# Shaping a minibinder for 6-carboxy-5,6,7,8-tetrahydropterin synthase

The target is 6-carboxy-5,6,7,8-tetrahydropterin synthase from Pseudobdellovibrionaceae.

Target sequence: MIITASIEFSSAHLYENKNWDLKTNLEKFGRCHTPYGHGHNYYLSVNFESSAQKSMSSLYQFQLECQQLLVEVTSELEHHHLNFEVNEFKNKVPTTENIAVYLLNKLKIYPHVKVTSLILKEMNSLWVEIKI

Starting binder: GRRWILPVPHLVDGIPVVLRHDMNSGDFEELRAHIPVAPDEADPSQVFEFRLADEDGENVLEELTVPAGDPAALERAEAFIRRARERALAQ

Here is the predicted structure of the unmutated complex.
């Protein structure tokens, strides 16, 4: 059985590869390479596989647990500047795909749930899909 | 209208990831920032396939195949994305 849980969070980021000179950064990232960054409202949707749940109360409890996991794994990102405040992104560009893999890896710490897919939308026109 | 979607496959720390971009409303510089063809990140043995299609994949407007090792790979991907956007907006 698959349960979908979702959450929104807001974070700021900038796109800079510190191993590249200014010209290379501008060629790759264009206006996304800004000195102070910019913010997005991210939408995270995750599909979790559960053992067979036969009662409405056990299904509801599992959905609450999935939702609470999303709150937990996004808590470090919510209202933060990813480049300056999140250790993962001090040396890794916080692109949509890198943030999605970060979130997936955080969810994998919890062995009692099984993630089957993850979608991270940075904006309505741009999103990442991971299928496991 | 019909949404025209460009899927861009990535490999992030060994995990397959698909970046999707709505060509009708998307921003070219935002999409360009996420193309995995970069000066020091490309695996030269990779081949990138770009396909502009509707959400169902039933109608394909544009295709491009680019070896990651092509020194013009980024420019070719960029030109394809601009053309794909023009075609999507004309629909």
């Amino acid at each position: 059985m698959i349960i979908t849980a979702s959450i929104e969070f807001s974070s700021a980021h900038l796109y800079e590869n510190k191993n590249w000179d200014l010209k290379t950064n501008l060629e790759k990232f264009g206006r996304c390479h800004t000195p102070y960054g910019h913010g997005h409202n991210y939408y995270l949707s995750v599909n979790f596989e559960s053992s067979a749940q036969k009662s409405m109360s056990s299904l509801y409890q599992f959905q609450l647990e999935c939702q609470q996991l999303l709150v937990e794994v996004t808590s470090e990102l919510e209202h933060h500047h990813l480049n300056f405040e999140v250790n993962e992104f001090k040396n890794k560009v916080p692109t949509t795909e890198n943030i999605a893999v970060y979130l997936l890896n955080k969810l994998k710490i919890y062995p009692h749930v099984k993630v089957t897919s993850l979608i991270l939308k940075e904006m309505n026109s741009l999103w990442v899909e991971i299928k496991i | 209208g019909r949404r025209w979607i460009l899927p861009v496959p990535h490999l992030v720390d060994g995990i397959p990831v698909v970046l999707r971009h709505d060509m009708n409303s998307g921003d070219f510089e935002e999409l360009r920032a996420h193309i995995p063809v970069a000066p020091d990140e490309a695996d030269p043995s990779q081949v990138f396939e770009f396909r502009l299609a509707d959400e169902d994949g039933e109608n394909v407007l544009e295709e491009l195949t680019v070896p990651a090792g092509d020194p013009a790979a980024l420019e070719r991907a960029e030109a394809f994305i601009r053309r794909a956007r023009e075609r999507a907006l004309a629909q």

Every structure and binding effect here is predicted by computer, not measured.

## Trial 1

Problem: Would the binder swaps A33L and I35K disrupt binding to the target?

Solution: Yes, predicted binding is badly disrupted. In the binder's first helix, A33 rests against target Y15 and F29, and I35 has a backbone hydrogen bond to target K28. The variant cannot be placed reliably. Leucine may crowd the aromatic rings, or lysine may be repelled by target K28. The starting binder remains the working design.

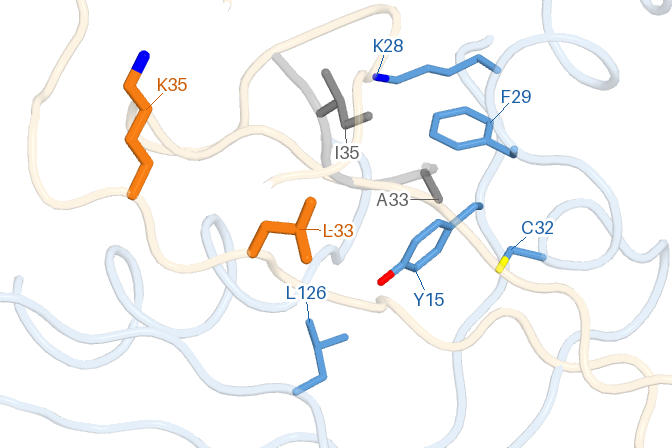
A33L and I35K overlaid on the earlier pose near target Y15, K28 and F29, with old side chains gray, new ones orange and target residues blue. These views use one predicted model apiece and draw its polar contacts as dashes; the description keeps to bonds found in a majority of the models.

## Trial 2

Problem: Does the R20F, E41Q variant gain or lose affinity compared with the working design?

Solution: It loses much of its predicted affinity and is dropped. Binder R20, on the second strand, pairs its backbone with target W127 and forms a salt bridge with target E129. Binder E41, in a loop, touches target W20. No dependable pose emerges, but phenylalanine cannot form that salt bridge, a plausible cost.

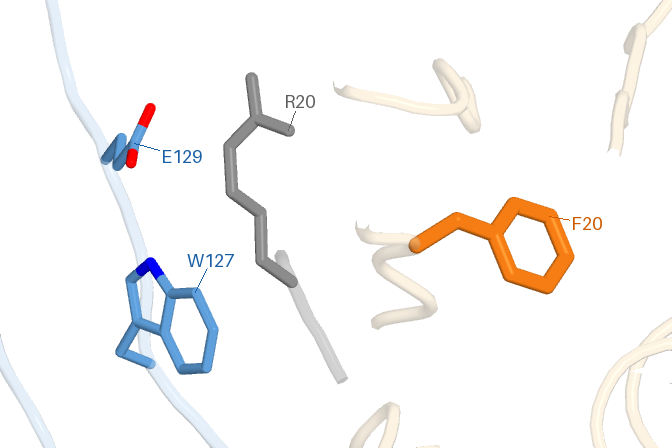
R20F overlaid on the earlier pose beside target W127 and E129.

## Trial 3

Problem: Is the L19E, R20L, E30D variant likely to gain or lose affinity?

Solution: It is predicted to lose heavily, so the working design stands. Binder L19 lies against target L126 and V128, while E30, in the first helix, meets target M123 and L126. The variant's placement is uncertain. It may suffer from a charge on a hydrophobic patch, the missing salt bridge at binder position 20, or aspartate's shorter reach.

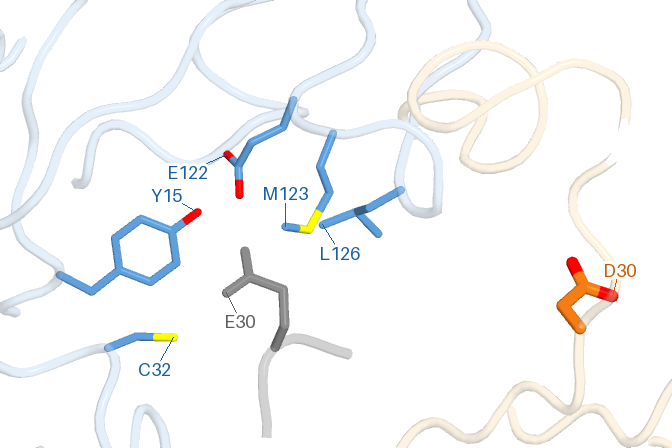
E30D overlaid on the earlier pose near target E122, M123 and L126.

## Trial 4

Problem: I'm curious: do L19F, D22S and A38E leave the target bound more firmly?

Solution: No, far less firmly in the model, and they are discarded. Binder L19 covers target L126 and V128, D22 pairs its backbone with target S125, and A38, in the first helix, touches target W20. Without a trustworthy pose, a poor fit for the bulkier phenylalanine is only one possibility.

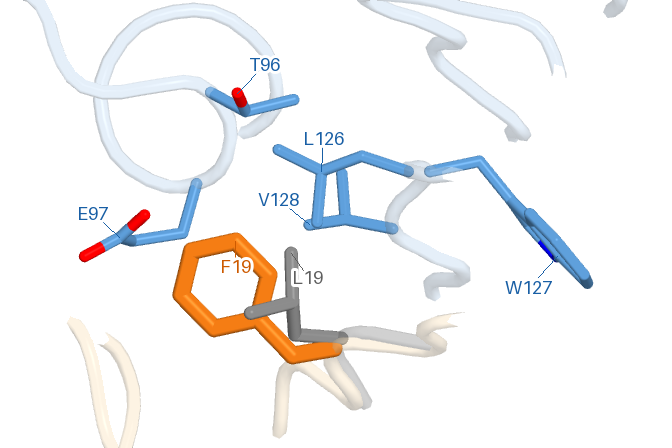
L19F near target E97, L126 and V128.

## Trial 5

Problem: What is your verdict on V18T with R32F: a help, a hindrance, or neither?

Solution: A help to predicted binding, and this becomes the working design. Binder position 18 keeps its backbone bond to target E129. In the first helix, R32 bonded to the backbone of target E27, whereas F32 leans on target K28 and bonds to it through its own backbone. Binder E29 also gains a salt bridge with target R31. The ring may suit lysine's hydrocarbon stem, though neither swap is tested alone.

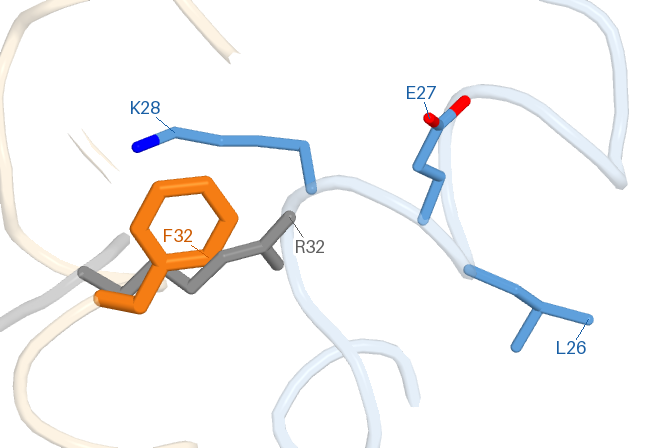
R32F beside target L26, E27 and K28.

## Trial 6

Problem: Would T18V, L61E and E86A disrupt binding?

Solution: Yes, severely by prediction, and none is kept. Binder V18 retains the backbone bond to target E129. Positions 61, in the binder's fourth strand, and 86, in its second helix, have no lasting target contact before or after. Yet binder E29 loses its salt bridge and F32 stops leaning on target K28. The swapped residues' own contacts do not explain this.

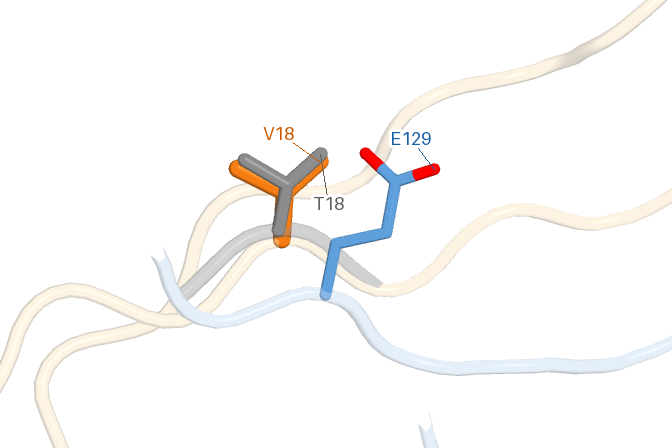
T18V beside target E129.

## Trial 7

Problem: Does the R20K, H34N, P36V variant gain or lose affinity against the working design?

Solution: It gains predicted affinity, and all three swaps carry forward. Binder K20 preserves arginine's contacts with target W127 and E129. In the first helix, H34 hydrogen-bonded to target Y15 and E122; N34 bonds to target Y15, T96 and E97. Binder P36 only grazed target E97, while V36 nestles against target W20, K28 and F29.

A compact polar group and added hydrophobic contact could both contribute. The gain comes despite binder F32 leaving target K28.

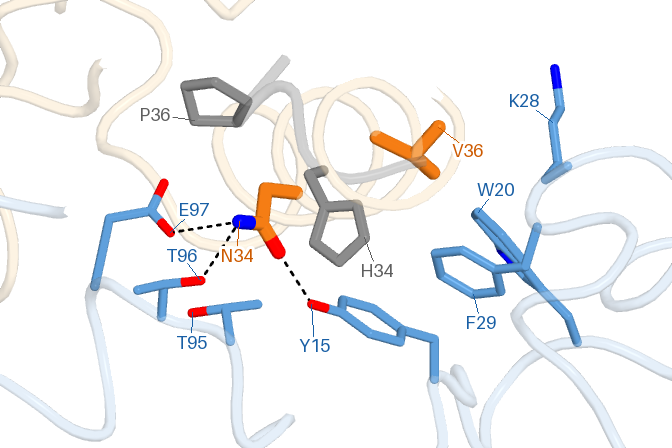
H34N and P36V among target Y15, W20, K28, F29, T96 and E97.

## Trial 8

Problem: Is the H21V, D22H, E30Y variant likely to gain or lose affinity?

Solution: A steep loss is predicted, so it is set aside. On the binder's second strand, V21 gives up histidine's contact with target S125, while H22 keeps its backbone pairing and adds contact with target W127.

In the working design, binder E30 hydrogen-bonds to target H13, Y15, H38 and H40. Y30 reaches target R31 and C32 but makes none of those bonds. This polar pocket probably prefers a carboxylate, even with target E122 nearby.

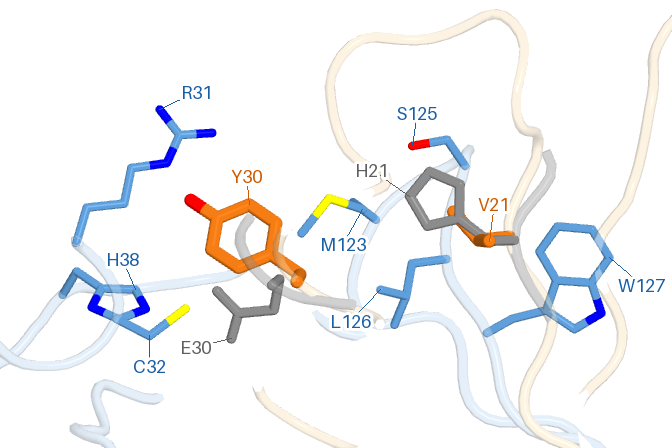
E30Y and H21V near target R31, C32, H38, M123, S125 and L126.

## Trial 9

Problem: I'd welcome your insight: do T18V, K20R and V36P leave the target bound more firmly?

Solution: No, the modelled hold is much weaker, and the working design stays. Binder positions 18 and 20 keep their contacts with the target strand. P36, however, loses valine's contacts with target W20, K28 and F29. Uncovering that largely aromatic patch is a plausible cause, though not isolated.

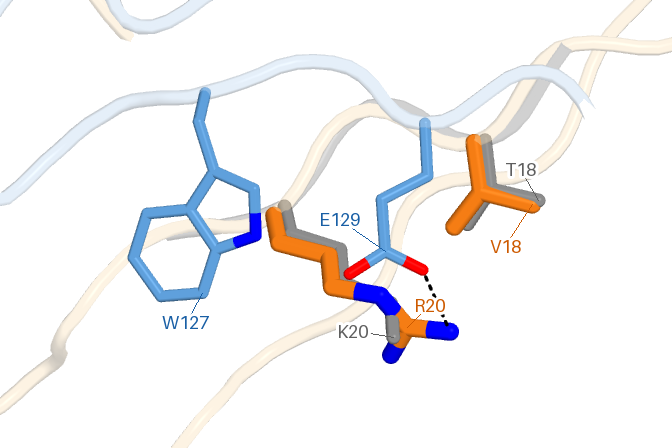
K20R and T18V beside target W127 and E129.

## Trial 10

Problem: Your verdict, please, on K20R, N34H and R51Q: help, hindrance, or neither?

Solution: A major hindrance to predicted binding, so they are left behind. Binder R20 keeps the salt bridge, and H34 bonds to the same target residues as asparagine. Position 51, in the binder's third strand, stays out of contact. Elsewhere, binder L19 slips off target V128 and E30 loses its bond to target H13. The larger histidine might shift the helix, but the cause is unclear.

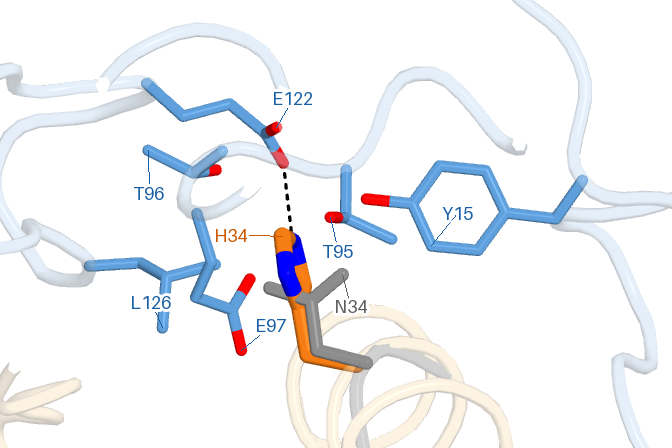
N34H near target Y15, T95, T96, E97 and L126.

## Trial 11

Problem: Would I5T, V17A and L19M disrupt binding?

Solution: Yes, predicted binding weakens, and the variant is not kept. On the binder's first strand, T5 still touches target W127. On the second, M19 matches leucine's contacts, but A17 merely brushes target I130, where valine sat snugly. Binder N34 also loses its bond to target E97. Alanine may be too small to cover this hydrophobic spot.

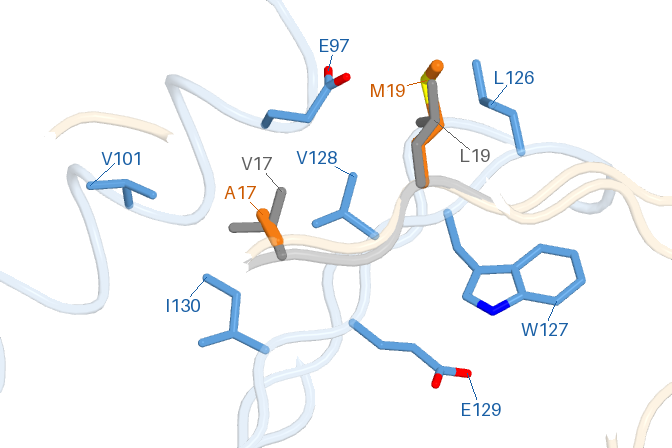
L19M and V17A near target E97, L126, V128 and I130.

## Trial 12

Problem: Does the H10Y, T18V, V37A variant gain or lose affinity against the working design?

Solution: It gains in the prediction and becomes the working design. On the binder's first strand, Y10 touches and hydrogen-bonds to target E97, as histidine did. V18 keeps its backbone bond. In the first helix, A37 retains target F29 and V93 but releases target Y15 and T95. The contacts do not explain the gain, although alanine generally suits helices better than valine.

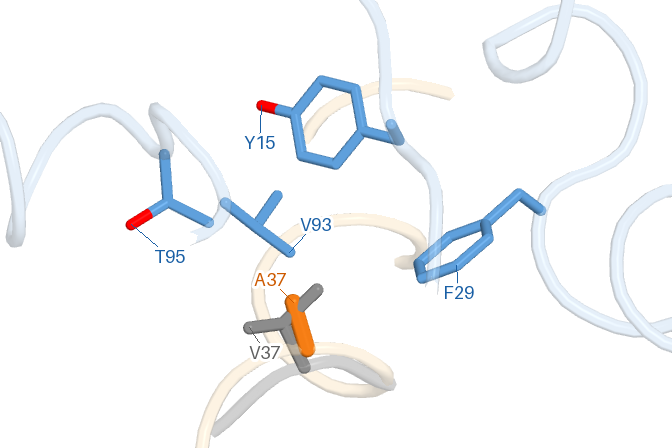
V37A near target Y15, F29, V93 and T95.

## Trial 13

Problem: Is the I15V, I81L variant likely to gain or lose affinity?

Solution: It is expected to lose a great deal and is dropped. Binder I15, on the second strand, sits against target V101 and L104; I81, in the second helix, has no stable target contact. The variant finds no convincing pose. Valine may fall short of the hydrophobic patch, or I81L may disturb the binder's fold.

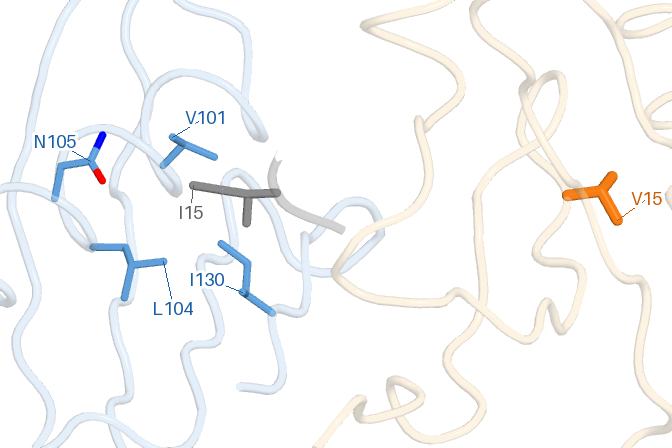
I15V overlaid on the earlier pose near target V101 and L104.

## Trial 14

Problem: I'm curious whether E30Y, F32L and N59E leave the target bound more firmly. Do they?

Solution: No, far less firmly as modelled, so the working design stands. Binder positions 32 and 59, the latter in a loop, make no persistent target contact either way. Binder Y30 lies against target H38 and H40 but forfeits glutamate's hydrogen bonds. This echoes trial 8 with different companion swaps, strengthening the case for glutamate.

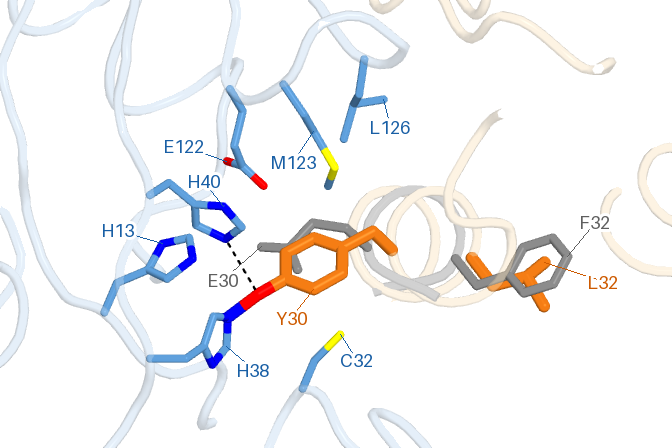
E30Y and F32L, with target H13, C32, H38, H40 and M123.

## Trial 15

Problem: How would you judge I15V, N59E and I81L: help, hindrance, or neither?

Solution: A serious hindrance in the prediction, and again nothing is kept. The variant cannot be positioned with confidence, so adding N59E does not rescue the pair from trial 13. Only binder I15 touched the target, at V101 and L104, which makes its shortening the natural suspect, though I81L accompanies it both times.

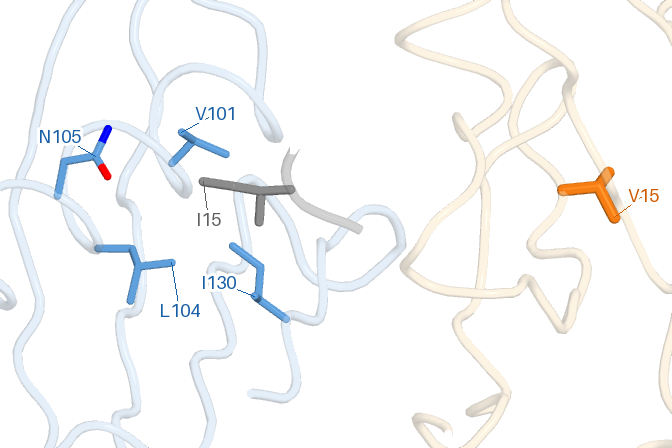
I15V overlaid on the earlier pose beside target V101, L104 and I130.

## Trial 16

Problem: Would K20R, G26L and A33E disrupt binding?

Solution: Yes, computed binding falls sharply, and the swaps are discarded. Binder R20 preserves lysine's contacts. In a binder loop, L26 loses glycine's faint touch on target S125. Binder E33 meets target Y15 and C32, as alanine did, while E30 loses its bond to target H13. The loop may need glycine's flexibility, or position 33 may favor a small side chain, which would also fit trial 1.

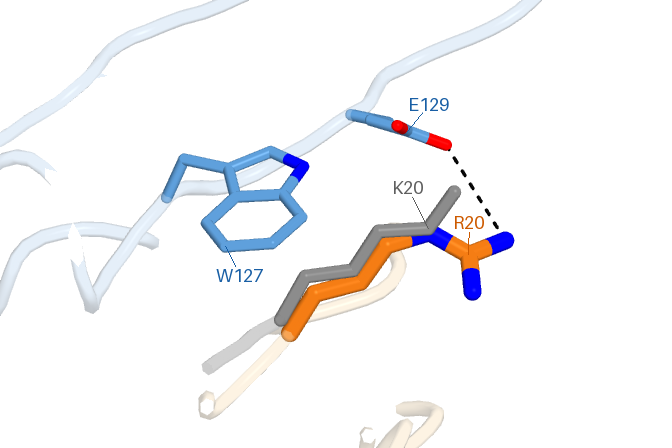
K20R beside target W127 and E129.

## Trial 17

Problem: Does the L19Y, H21N, L31F variant gain or lose affinity against the working design?

Solution: It loses a large share of its predicted affinity and is passed over. Binder Y19 gains a hydrogen bond to target E97 but abandons target L126. Binder N21 loses histidine's bond to the backbone of target S125. In the first helix, F31 skims target L126, as leucine did. The new bond apparently cannot offset a poorer fit along the strand.

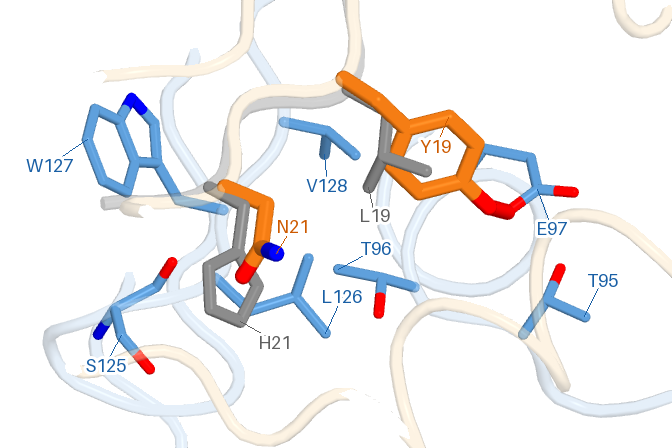
L19Y and H21N near target T96, E97, S125, L126 and V128.

## Trial 18

Problem: Is the Y10R, L31I, A37V variant likely to gain or lose affinity?

Solution: A large loss is predicted, so the working design stays. Binder R10 scarcely reaches target E97 despite its opposite charge, losing tyrosine's hydrogen bond. I31 loses leucine's light touch on target L126. Binder V37 meets target W20, K28 and F29 instead of F29 and V93, hinting that the helix has shifted. Any of these could contribute.

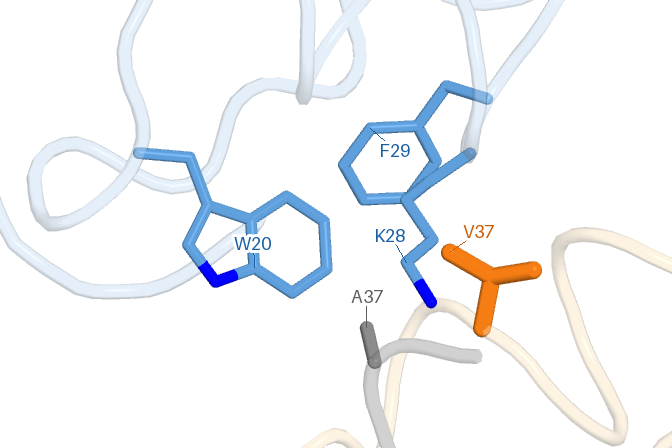
A37V near target W20, K28 and F29, with the old binder overlaid on the new pose.

## The resulting design

The best design overall comes from trial 12 and carries H10Y, R20K, R32F, H34N, P36V and V37A, with position 18 back to valine. It is predicted to bind far better than the start, with a confidently modelled interface.

Final binder: GRRWILPVPYLVDGIPVVLKHDMNSGDFEELFANIVAAPDEADPSQVFEFRLADEDGENVLEELTVPAGDPAALERAEAFIRRARERALAQ

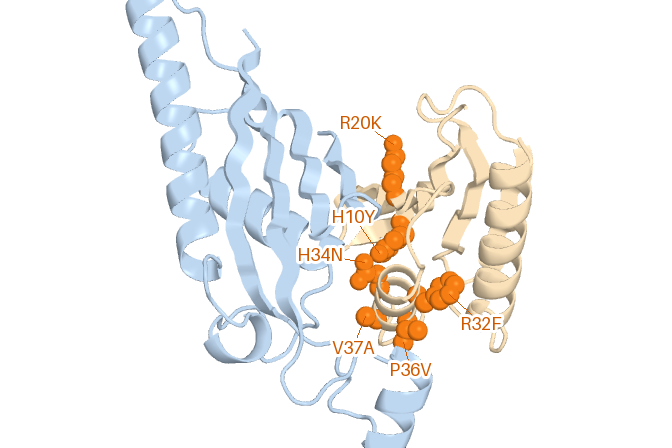
The final complex, with the target pale blue, the binder pale orange and side chains that differ from the start as orange spheres.

## What this target wants

The predictions favor a binder strand whose backbone at positions 18, 20 and 22 pairs with target E129, W127 and S125. Along it, they favor aliphatic I15, V17 and L19 over the target's hydrophobic surface, lysine at 20 facing target E129, and histidine at 21 beside target S125. On the neighboring binder strand, tyrosine at 10 suits target E97.

In the binder's first helix, they favor E30 for the target's histidine-lined pocket, compact polar N34 near target Y15 and T96, V36 against target W20 and F29, and small alanines at 33 and 37.

They disfavor variants that shrink binder position 15 or 17, put a charge or ring at 19, remove the positive charge at 20, replace glutamate at 30, or enlarge 33. Because swaps always came in groups, each preference remains an inference.